# Shaping a minibinder against a Panagrolaimus globin

The surface this binder covers is mostly helical, a patch where aromatic and aliphatic side chains lie alongside lysines and arginines. It belongs to a globin family profile domain-containing protein from Panagrolaimus, and the binder is a 67-residue miniprotein with three helices. Every structure described here, and every gain or loss in binding, is a computational estimate rather than a measurement.

Target sequence: MSEKHQQIMIKHWDTIMSQKSDICHKTMLYCIEASPKLNEIIACGRYCFRDLTKWPKLDRISKAQLNFFQKLIKENNLNPDLIKSEADRLGITHRTYAQFGLKPQFLDLFQQHFLLLISKLKIEDKAEHQILMEAWSMLLSFIISRIYLCYATRT

Starting binder: GDDKEKLQDLFMDVFEIHYNGDLDDEDIRELRKILKKARRRAKKTDDPHLKRKFKKLVEIVEKILKQ

In silico complex, binder last:
Amino acid sequence: MSEKHQQIMIKHWDTIMSQKSDICHKTMLYCIEASPKLNEIIACGRYCFRDLTKWPKLDRISKAQLNFFQKLIKENNLNPDLIKSEADRLGITHRTYAQFGLKPQFLDLFQQHFLLLISKLKIEDKAEHQILMEAWSMLLSFIISRIYLCYATRT
Amino acid sequence: GDDKEKLQDLFMDVFEIHYNGDLDDEDIRELRKILKKARRRAKKTDDPHLKRKFKKLVEIVEKILKQ
Repeated sequence: MSEKHQQIMIKHWDTIMSQKSDICHKTMLYCIEASPKLNEIIACGRYCFRDLTKWPKLDRISKAQLNFFQKLIKENNLNPDLIKSEADRLGITHRTYAQFGLKPQFLDLFQQHFLLLISKLKIEDKAEHQILMEAWSMLLSFIISRIYLCYATRT
Repeated sequence: GDDKEKLQDLFMDVFEIHYNGDLDDEDIRELRKILKKARRRAKKTDDPHLKRKFKKLVEIVEKILKQ
């Protein structure tokens, strides 16, 4: 990720928080809607849109996800070594629950829907918006690849 | 049914609490409550597959609380 990508991502974290502070919550709702397997693992297969939108546990999970990204962007300034260490830690956390059905393929759905929501931000500079899309795609792909590696290296 | 739903509730609570790694005193108190519930279900559950999963969840929470 280039210095320009980092600067744009840090700048537009405030844009995300002002326009789509529920980005992780909406991403999770879309993922659960799109995946019956994920709905079964997280909500025991009892998907009702009204119930999920107000379900306190989903709100807590999505806030934890948002806090993860805020740490990388605002606290750690997208330091590459800290991104890697946090992605590896998150990979171990996800792998720990593989026996309960949590698979890294669900994170590909997360990336897809998260990037869709980034594409819907209102950003006047279209070139800057495109750089932001590239930056998030690279960051999410890197994190997800570290998580996949963590599943693959379990003995 | 009821044991399967309880298992999912408990493991998702642990996953959420452990997501960012840092545990405050409230997080530790919640994990101890989850541990107690998981231990009770591991003893009372008749389904051997669910019993094994509750025991595994107990092991996971015990490891987290040791570190």

At the start, the binder's first helix makes most of the contacts, reaching from the target's E40 and C44 to its F68 and L90. The third helix rests on the target's T96, Y97, Q99 and F100. Each trial modifies the best design so far, and its replacements carry forward only if the prediction improves.

## Trial 1: Q8F, E16D, N20M, L57F

If we introduce Q8F, E16D, N20M and L57F, we see much looser predicted binding. Beforehand, the binder's Q8 touches target C44, its E16 pairs with target R60, its N20 hydrogen-bonds to the backbone of target A64, and its L57 rests on target F100. The variant cannot be placed reliably on the target, so the cost of added bulk cannot be separated from that of altered polar groups.

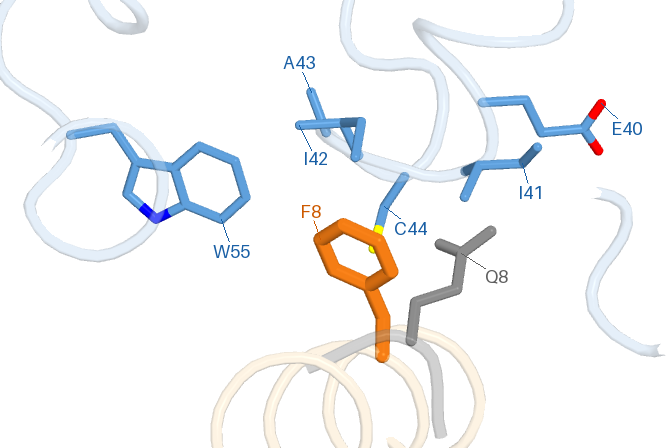
Q8F near target E40, I41, C44 and W55, with the old side chain gray, the new one orange and target residues blue. Only one of the repeated predictions is pictured each time, with dashes for its possible hydrogen bonds; the discussion ignores those that don't recur across predictions.

## Trial 2: E5D, F15D, E16V, Y19M

With E5D, F15D, E16V and Y19M, the binder is predicted to hold the target far less firmly. No dependable bound structure emerges. Binder F15 normally lies against the target's T93, H94, Y97 and L102, and binder Y19 against its A64, Q65, F68 and L90. Losing both rings is plausibly costly, though salt bridges to target R46 and R60 are also at stake.

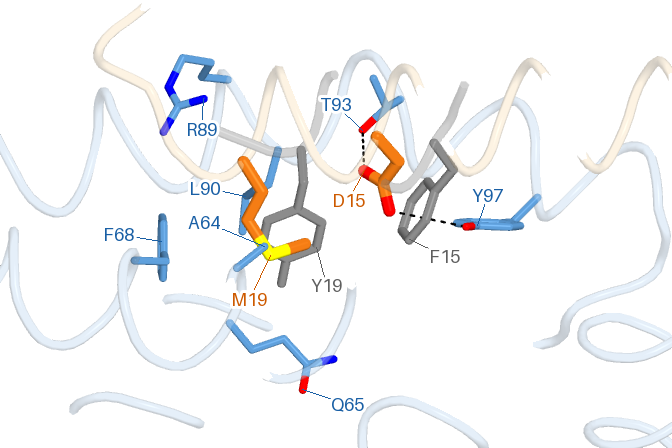
Y19M and F15D with target A64, F68, L90, T93 and Y97.

## Trial 3: D9S, K56Q

The binder bearing D9S and K56Q is expected to engage the target more tightly than the starting design does. On helix 1, serine trades aspartate's salt bridge with target K57 for a hydrogen bond and close packing. On helix 3, glutamine hydrogen-bonds to the backbone of target Q99, a residue the lysine only leaned on. Neutral polar groups seem to suit these spots, though either could be responsible. Both replacements carry forward.

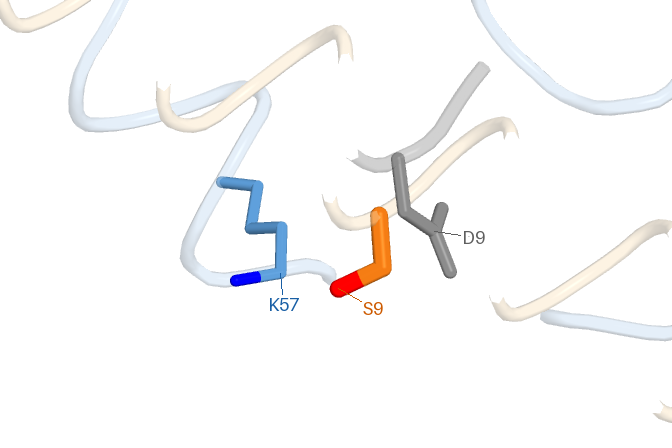
D9S beside target K57.

## Trial 4: Q8Y, N20P

If we introduce Q8Y and N20P, modelled binding becomes much looser. Binder position 8 gives up hydrogen bonds to the target's R50 and I42 backbone, and its new ring lies against target E40, I41, C44 and F100. In the loop after helix 1, proline removes the hydrogen bond to target A64, and the backbone bonds to target T93 instead. Proline's rigidity may distort this turn.

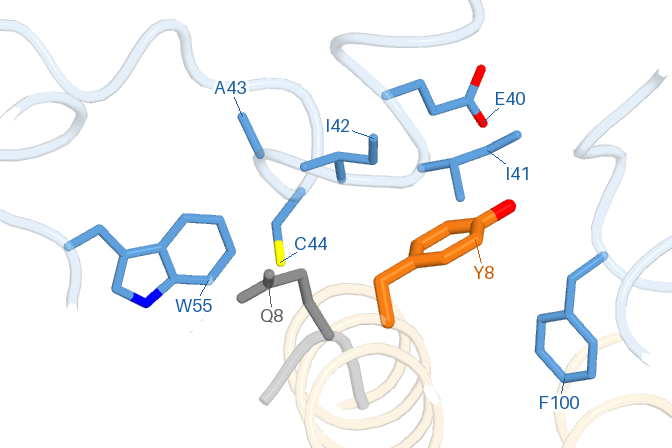
Q8Y among target E40, I41, I42, C44 and F100.

## Trial 5: Q8Y, M12I, E16V, E62K

With Q8Y, M12I, E16V and E62K, the binder is predicted to hold the target more firmly, and all four are kept. Its Y8 hydrogen-bonds to target K37 and lies against target E40 and I41. Its I12 meets the target's I41, I42 and K57, a largely nonpolar match, while its V16 stays against target R60 and I61. Binder position 62 makes no lasting contact.

Since Q8Y is tolerated here, N20P becomes the likelier culprit in trial 4.

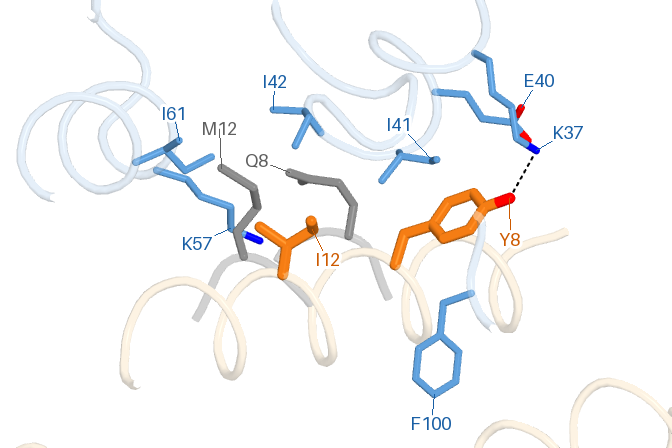
Q8Y and M12I with target K37, E40, I41, I42 and K57.

## Trial 6: Y19N, I64K

The binder bearing Y19N and I64K is computed to engage the target far less tightly than the best design so far. The small asparagine cannot cover the target's A64, Q65, F68 and L90 as tyrosine does, and only grazes the surface. On helix 3, lysine loses isoleucine's faint contact with target Y97. The missing ring looks like the larger loss.

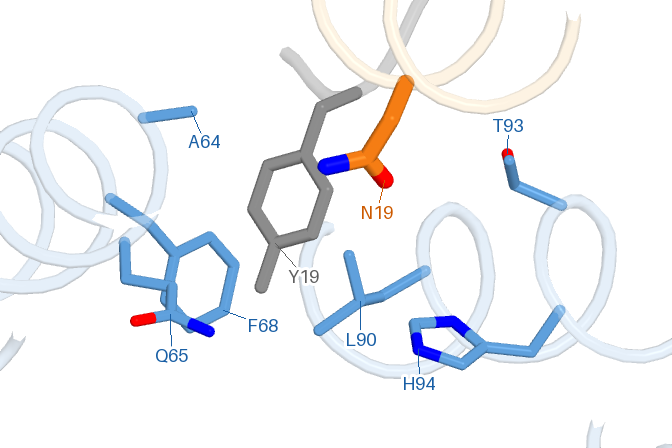
Y19N facing target A64, Q65, F68 and L90.

## Trial 7: E59A, I64L

If we introduce E59A and I64L, we see tighter predicted binding, so both carry forward. Their own contacts do not explain why: binder position 59 has no stable target partner, and leucine at 64 skims target Y97 just as isoleucine does. The effect of these helix 3 replacements may be indirect, since binder H18 now touches target T93 and hydrogen-bonds to target Y97, and binder Q56 reaches target F100.

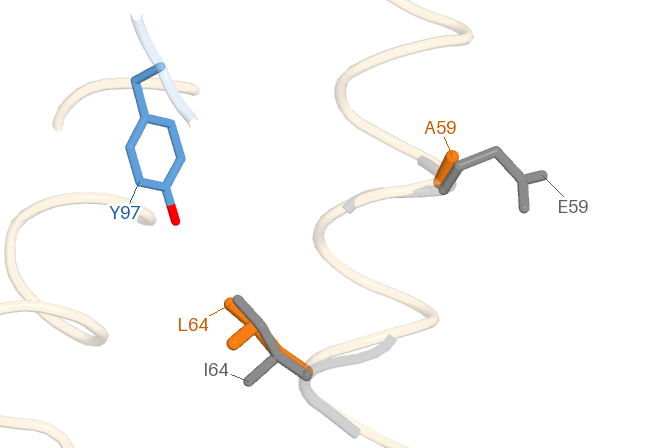
I64L and E59A shown with target Y97.

## Trial 8: L7M, F11W, F15I, Y19R

With L7M, F11W, F15I and Y19R, the modelled hold on the target is far weaker, and the binder has no reliable placement. These replacements remake the hydrophobic face of helix 1, which covers the target's I41, F68, L90, Y97, F100 and L102. Enlarging one ring, removing another and swapping a third for a charge probably spoils the fit.

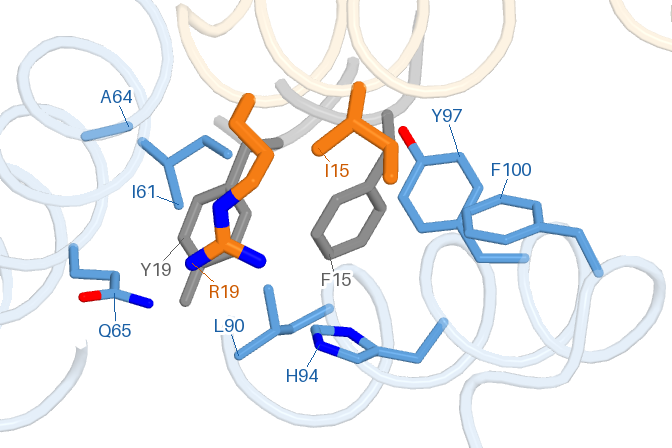
Y19R and F15I with target A64, L90, H94 and Y97.

## Trial 9: Y19F, I60V

The binder bearing Y19F and I60V is predicted to engage the target less tightly than the best design so far. Phenylalanine keeps tyrosine's contacts and adds target H94. On helix 3, the shorter valine still touches the target's T96 and Y97 but no longer its F100, which binder L7 also leaves. Poorer coverage of that ring may contribute.

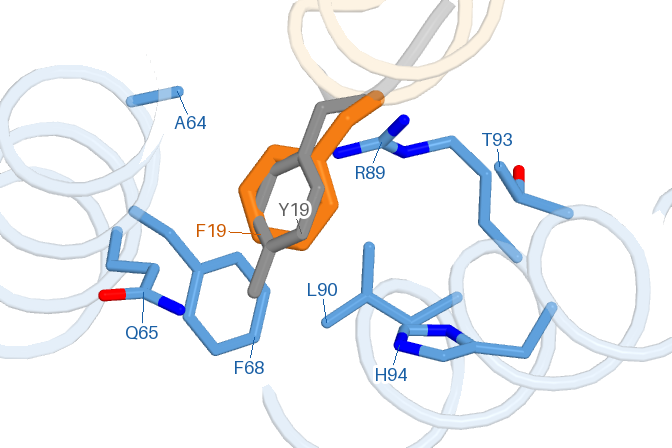
Y19F among target A64, Q65, F68, L90 and H94.

## Trial 10: E5I, Y8F, S9N, G21S

If we introduce E5I, Y8F, S9N and G21S, computed binding is much looser. Without its hydroxyl, binder position 8 loses the hydrogen bond to target K37 and shifts to target C44, while binder position 5 moves from there to target R46. The new asparagine touches target K57 without serine's hydrogen bonds, and the loop serine settles against target R89. The lost polar links are a plausible cause.

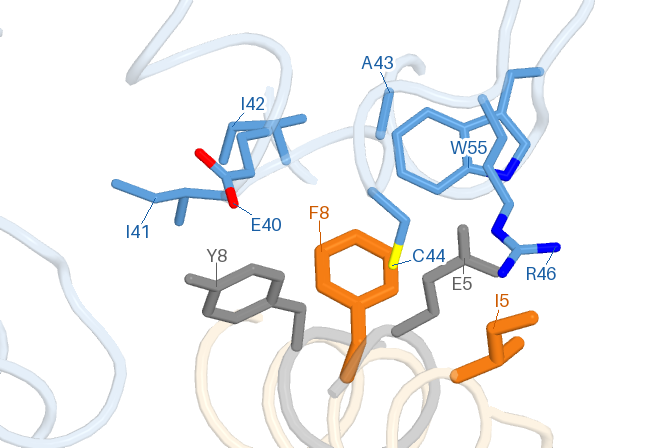
Y8F and E5I near target E40, I41, C44 and R46.

## Trial 11: F15Y, H18K

With F15Y and H18K, the binder is expected to hold the target far less firmly. Tyrosine gains a hydrogen bond to target H94 but leaves target T93. Lysine gives up histidine's contacts with target T93 and Y97, and bonds only through its backbone, to target R89. The added hydroxyl may fit poorly, or histidine's contacts may be hard to replace.

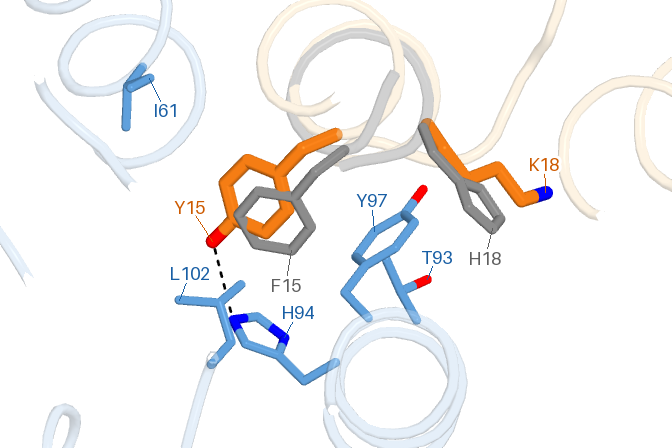
F15Y and H18K with target T93, H94, Y97 and L102.

## Trial 12: Y19F, D24S

The binder bearing Y19F and D24S is modelled as engaging the target less tightly than the best design so far. Phenylalanine again preserves tyrosine's contacts, and binder loop position 24 has no lasting contact either way. The local contacts leave the result unexplained, but a second setback involving Y19F suggests that the hydroxyl matters.

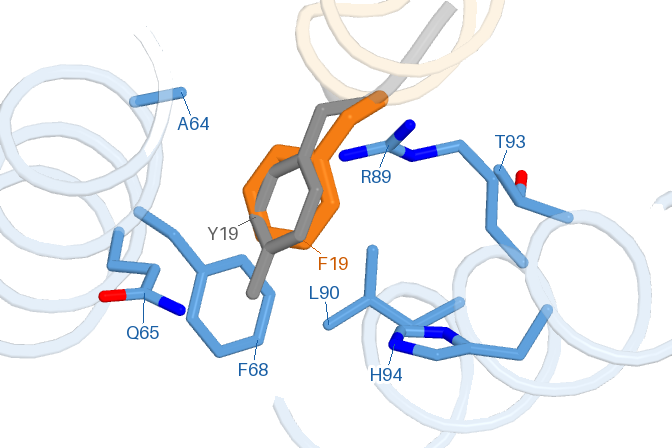
Y19F beside target F68, R89, L90 and H94.

## Trial 13: S9T, Q56I

If we introduce S9T and Q56I, we see looser predicted binding. Threonine has a hydroxyl, yet only brushes target K57, where serine forms hydrogen bonds. Isoleucine stays on target F100 but loses glutamine's packing and hydrogen bond with target Q99. Both positions seem to benefit from a well-placed polar group.

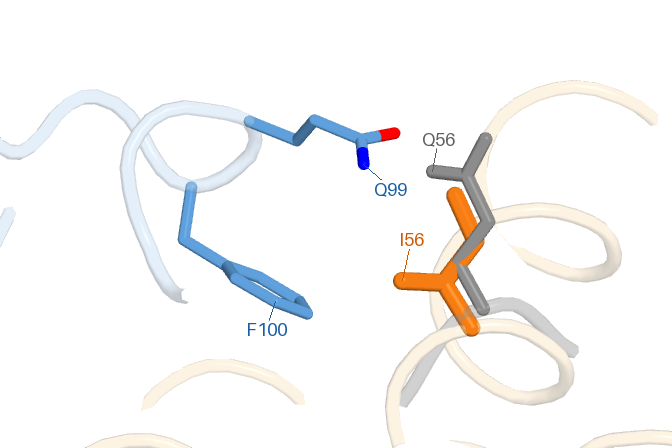
Q56I next to target Q99 and F100.

## Trial 14: K4V, I60V

With K4V and I60V, the binder is computed to hold the target less firmly. Replacing binder K4 removes a like charge near target K37, but also a salt bridge to target E40. Binder V60 once more falls short of target F100, supporting the idea that isoleucine's extra carbon is useful.

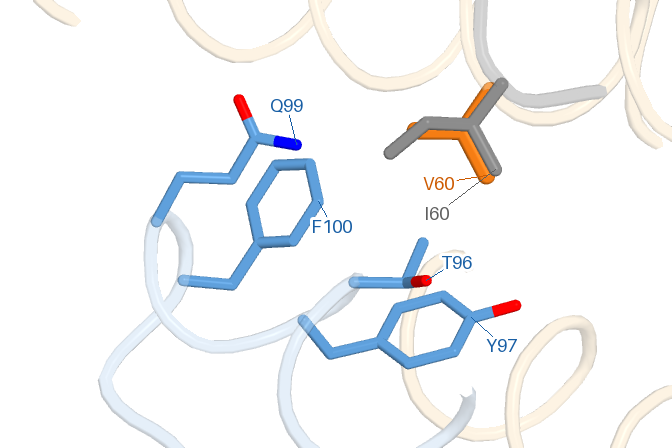
I60V with target T96, Y97, Q99 and F100.

## Trial 15: S9Q, H18V

The binder bearing S9Q and H18V is predicted to engage the target far less tightly than the best design so far. Glutamine keeps the backbone link to target K57 but not serine's side-chain hydrogen bond. Valine loses histidine's packing against target T93 and cannot hydrogen-bond to target Y97 through its side chain. Together with trial 11, this points to a role for binder H18, without isolating it.

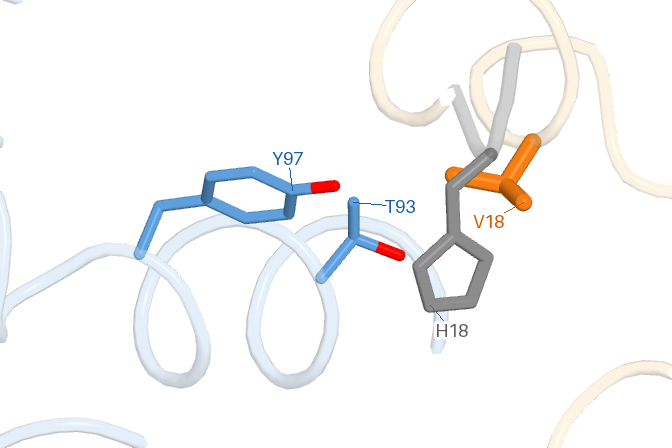
H18V beside target T93 and Y97.

## Trial 16: K4H, L7V, V16F, I60H

If we introduce K4H, L7V, V16F and I60H, much looser binding is expected. The salt bridge to target E40 disappears, and binder V7 hardly reaches target F100. Binder H60 hydrogen-bonds to target Y97 but leaves the target's T96 and F100. Binder F16 exchanges target R60 for target I42 and K57. The new contacts apparently do not offset the losses.

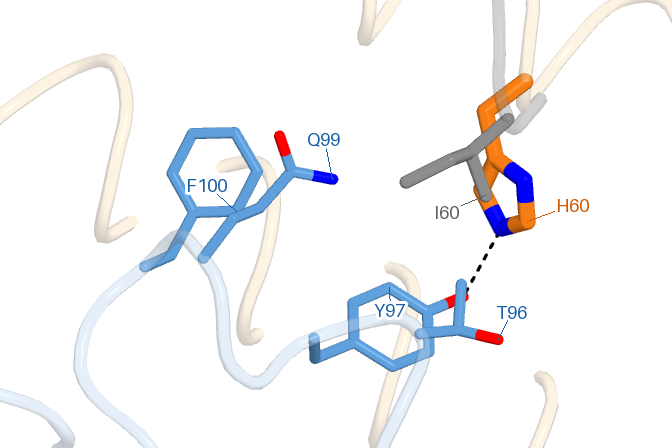
I60H facing target T96, Y97, Q99 and F100.

## Trial 17: F11A, V14L, G21F, E30R

With F11A, V14L, G21F and E30R, the predicted hold on the target is weaker. Alanine retains target F100 but cannot span to the target's I41 and Y97 as phenylalanine does. On helix 2, E30R turns a salt bridge with target R60 into a meeting of like charges. Either could outweigh the contacts of binder L14, still on target Y97, and binder F21, now against target R89.

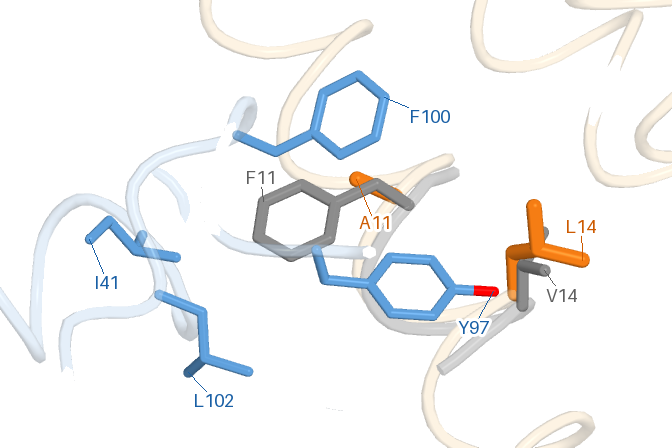
F11A and V14L with target I41, Y97, F100 and L102.

## Trial 18: Y19N, E30Q

The binder bearing Y19N and E30Q is expected to engage the target less tightly than the best design so far. Asparagine keeps the backbone hydrogen bond to target R89 and touches target T93, but vacates the patch around target F68 and L90. Neutral glutamine loses the salt bridge to target R60. Both losses plausibly count.

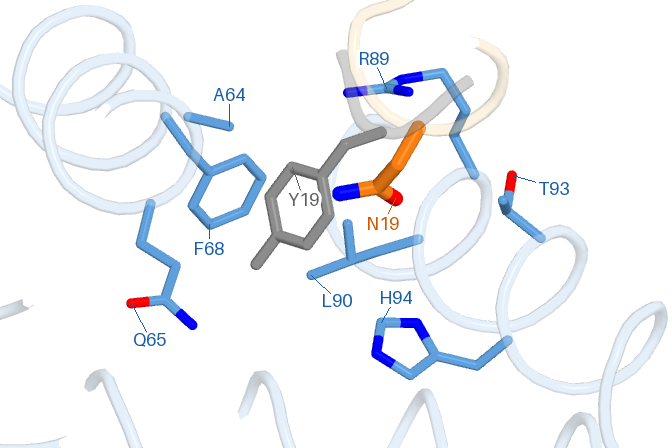
Y19N near target F68, R89, L90 and T93.

## What this target wants from a binder

The best design overall comes from trial 7. It carries Q8Y, D9S, M12I, E16V, K56Q, E59A, E62K and I64L, and is predicted to bind far better than the start, with a confidently modelled interface.

Final binder: GDDKEKLYSLFIDVFVIHYNGDLDDEDIRELRKILKKARRRAKKTDDPHLKRKFKQLVAIVKKLLKQ

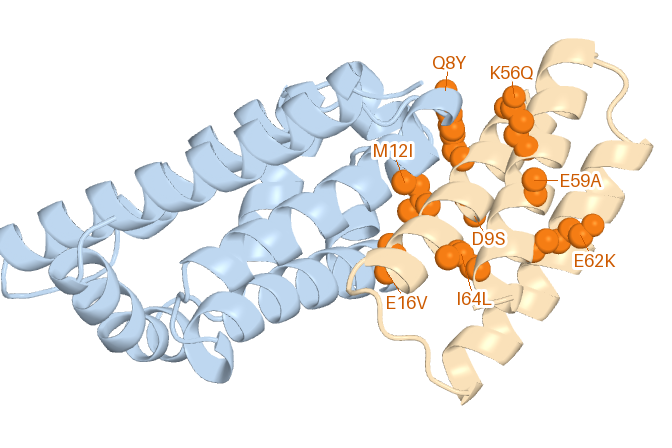
The whole final complex, with the target pale blue, the binder pale orange and side chains that differ from the start as orange spheres.

The predictions favor an aromatic face on the binder's first helix: F11 spanning target I41, Y97 and F100, F15 against target H94 and L102, and Y19 over target F68 and L90. Aliphatic side chains complete the fit, with binder L7, L57 and I60 around target F100, binder I12 on target I41, and binder V16 on target I61.

Around this core, they favor hydrogen bonds from binder Y8, S9, H18, N20 and Q56 to target K37, K57, Y97, A64 and Q99, respectively. They also favor keeping the salt bridges from binder K4 to target E40 and from binder E30 to target R60.

Because replacements always come in groups, each preference is an inference. With that caution, the predictions argue against altering the binder's rings at 11, 15, 18 and 19, putting proline at 20, making position 60 shorter or polar, or removing the negative charge at 30.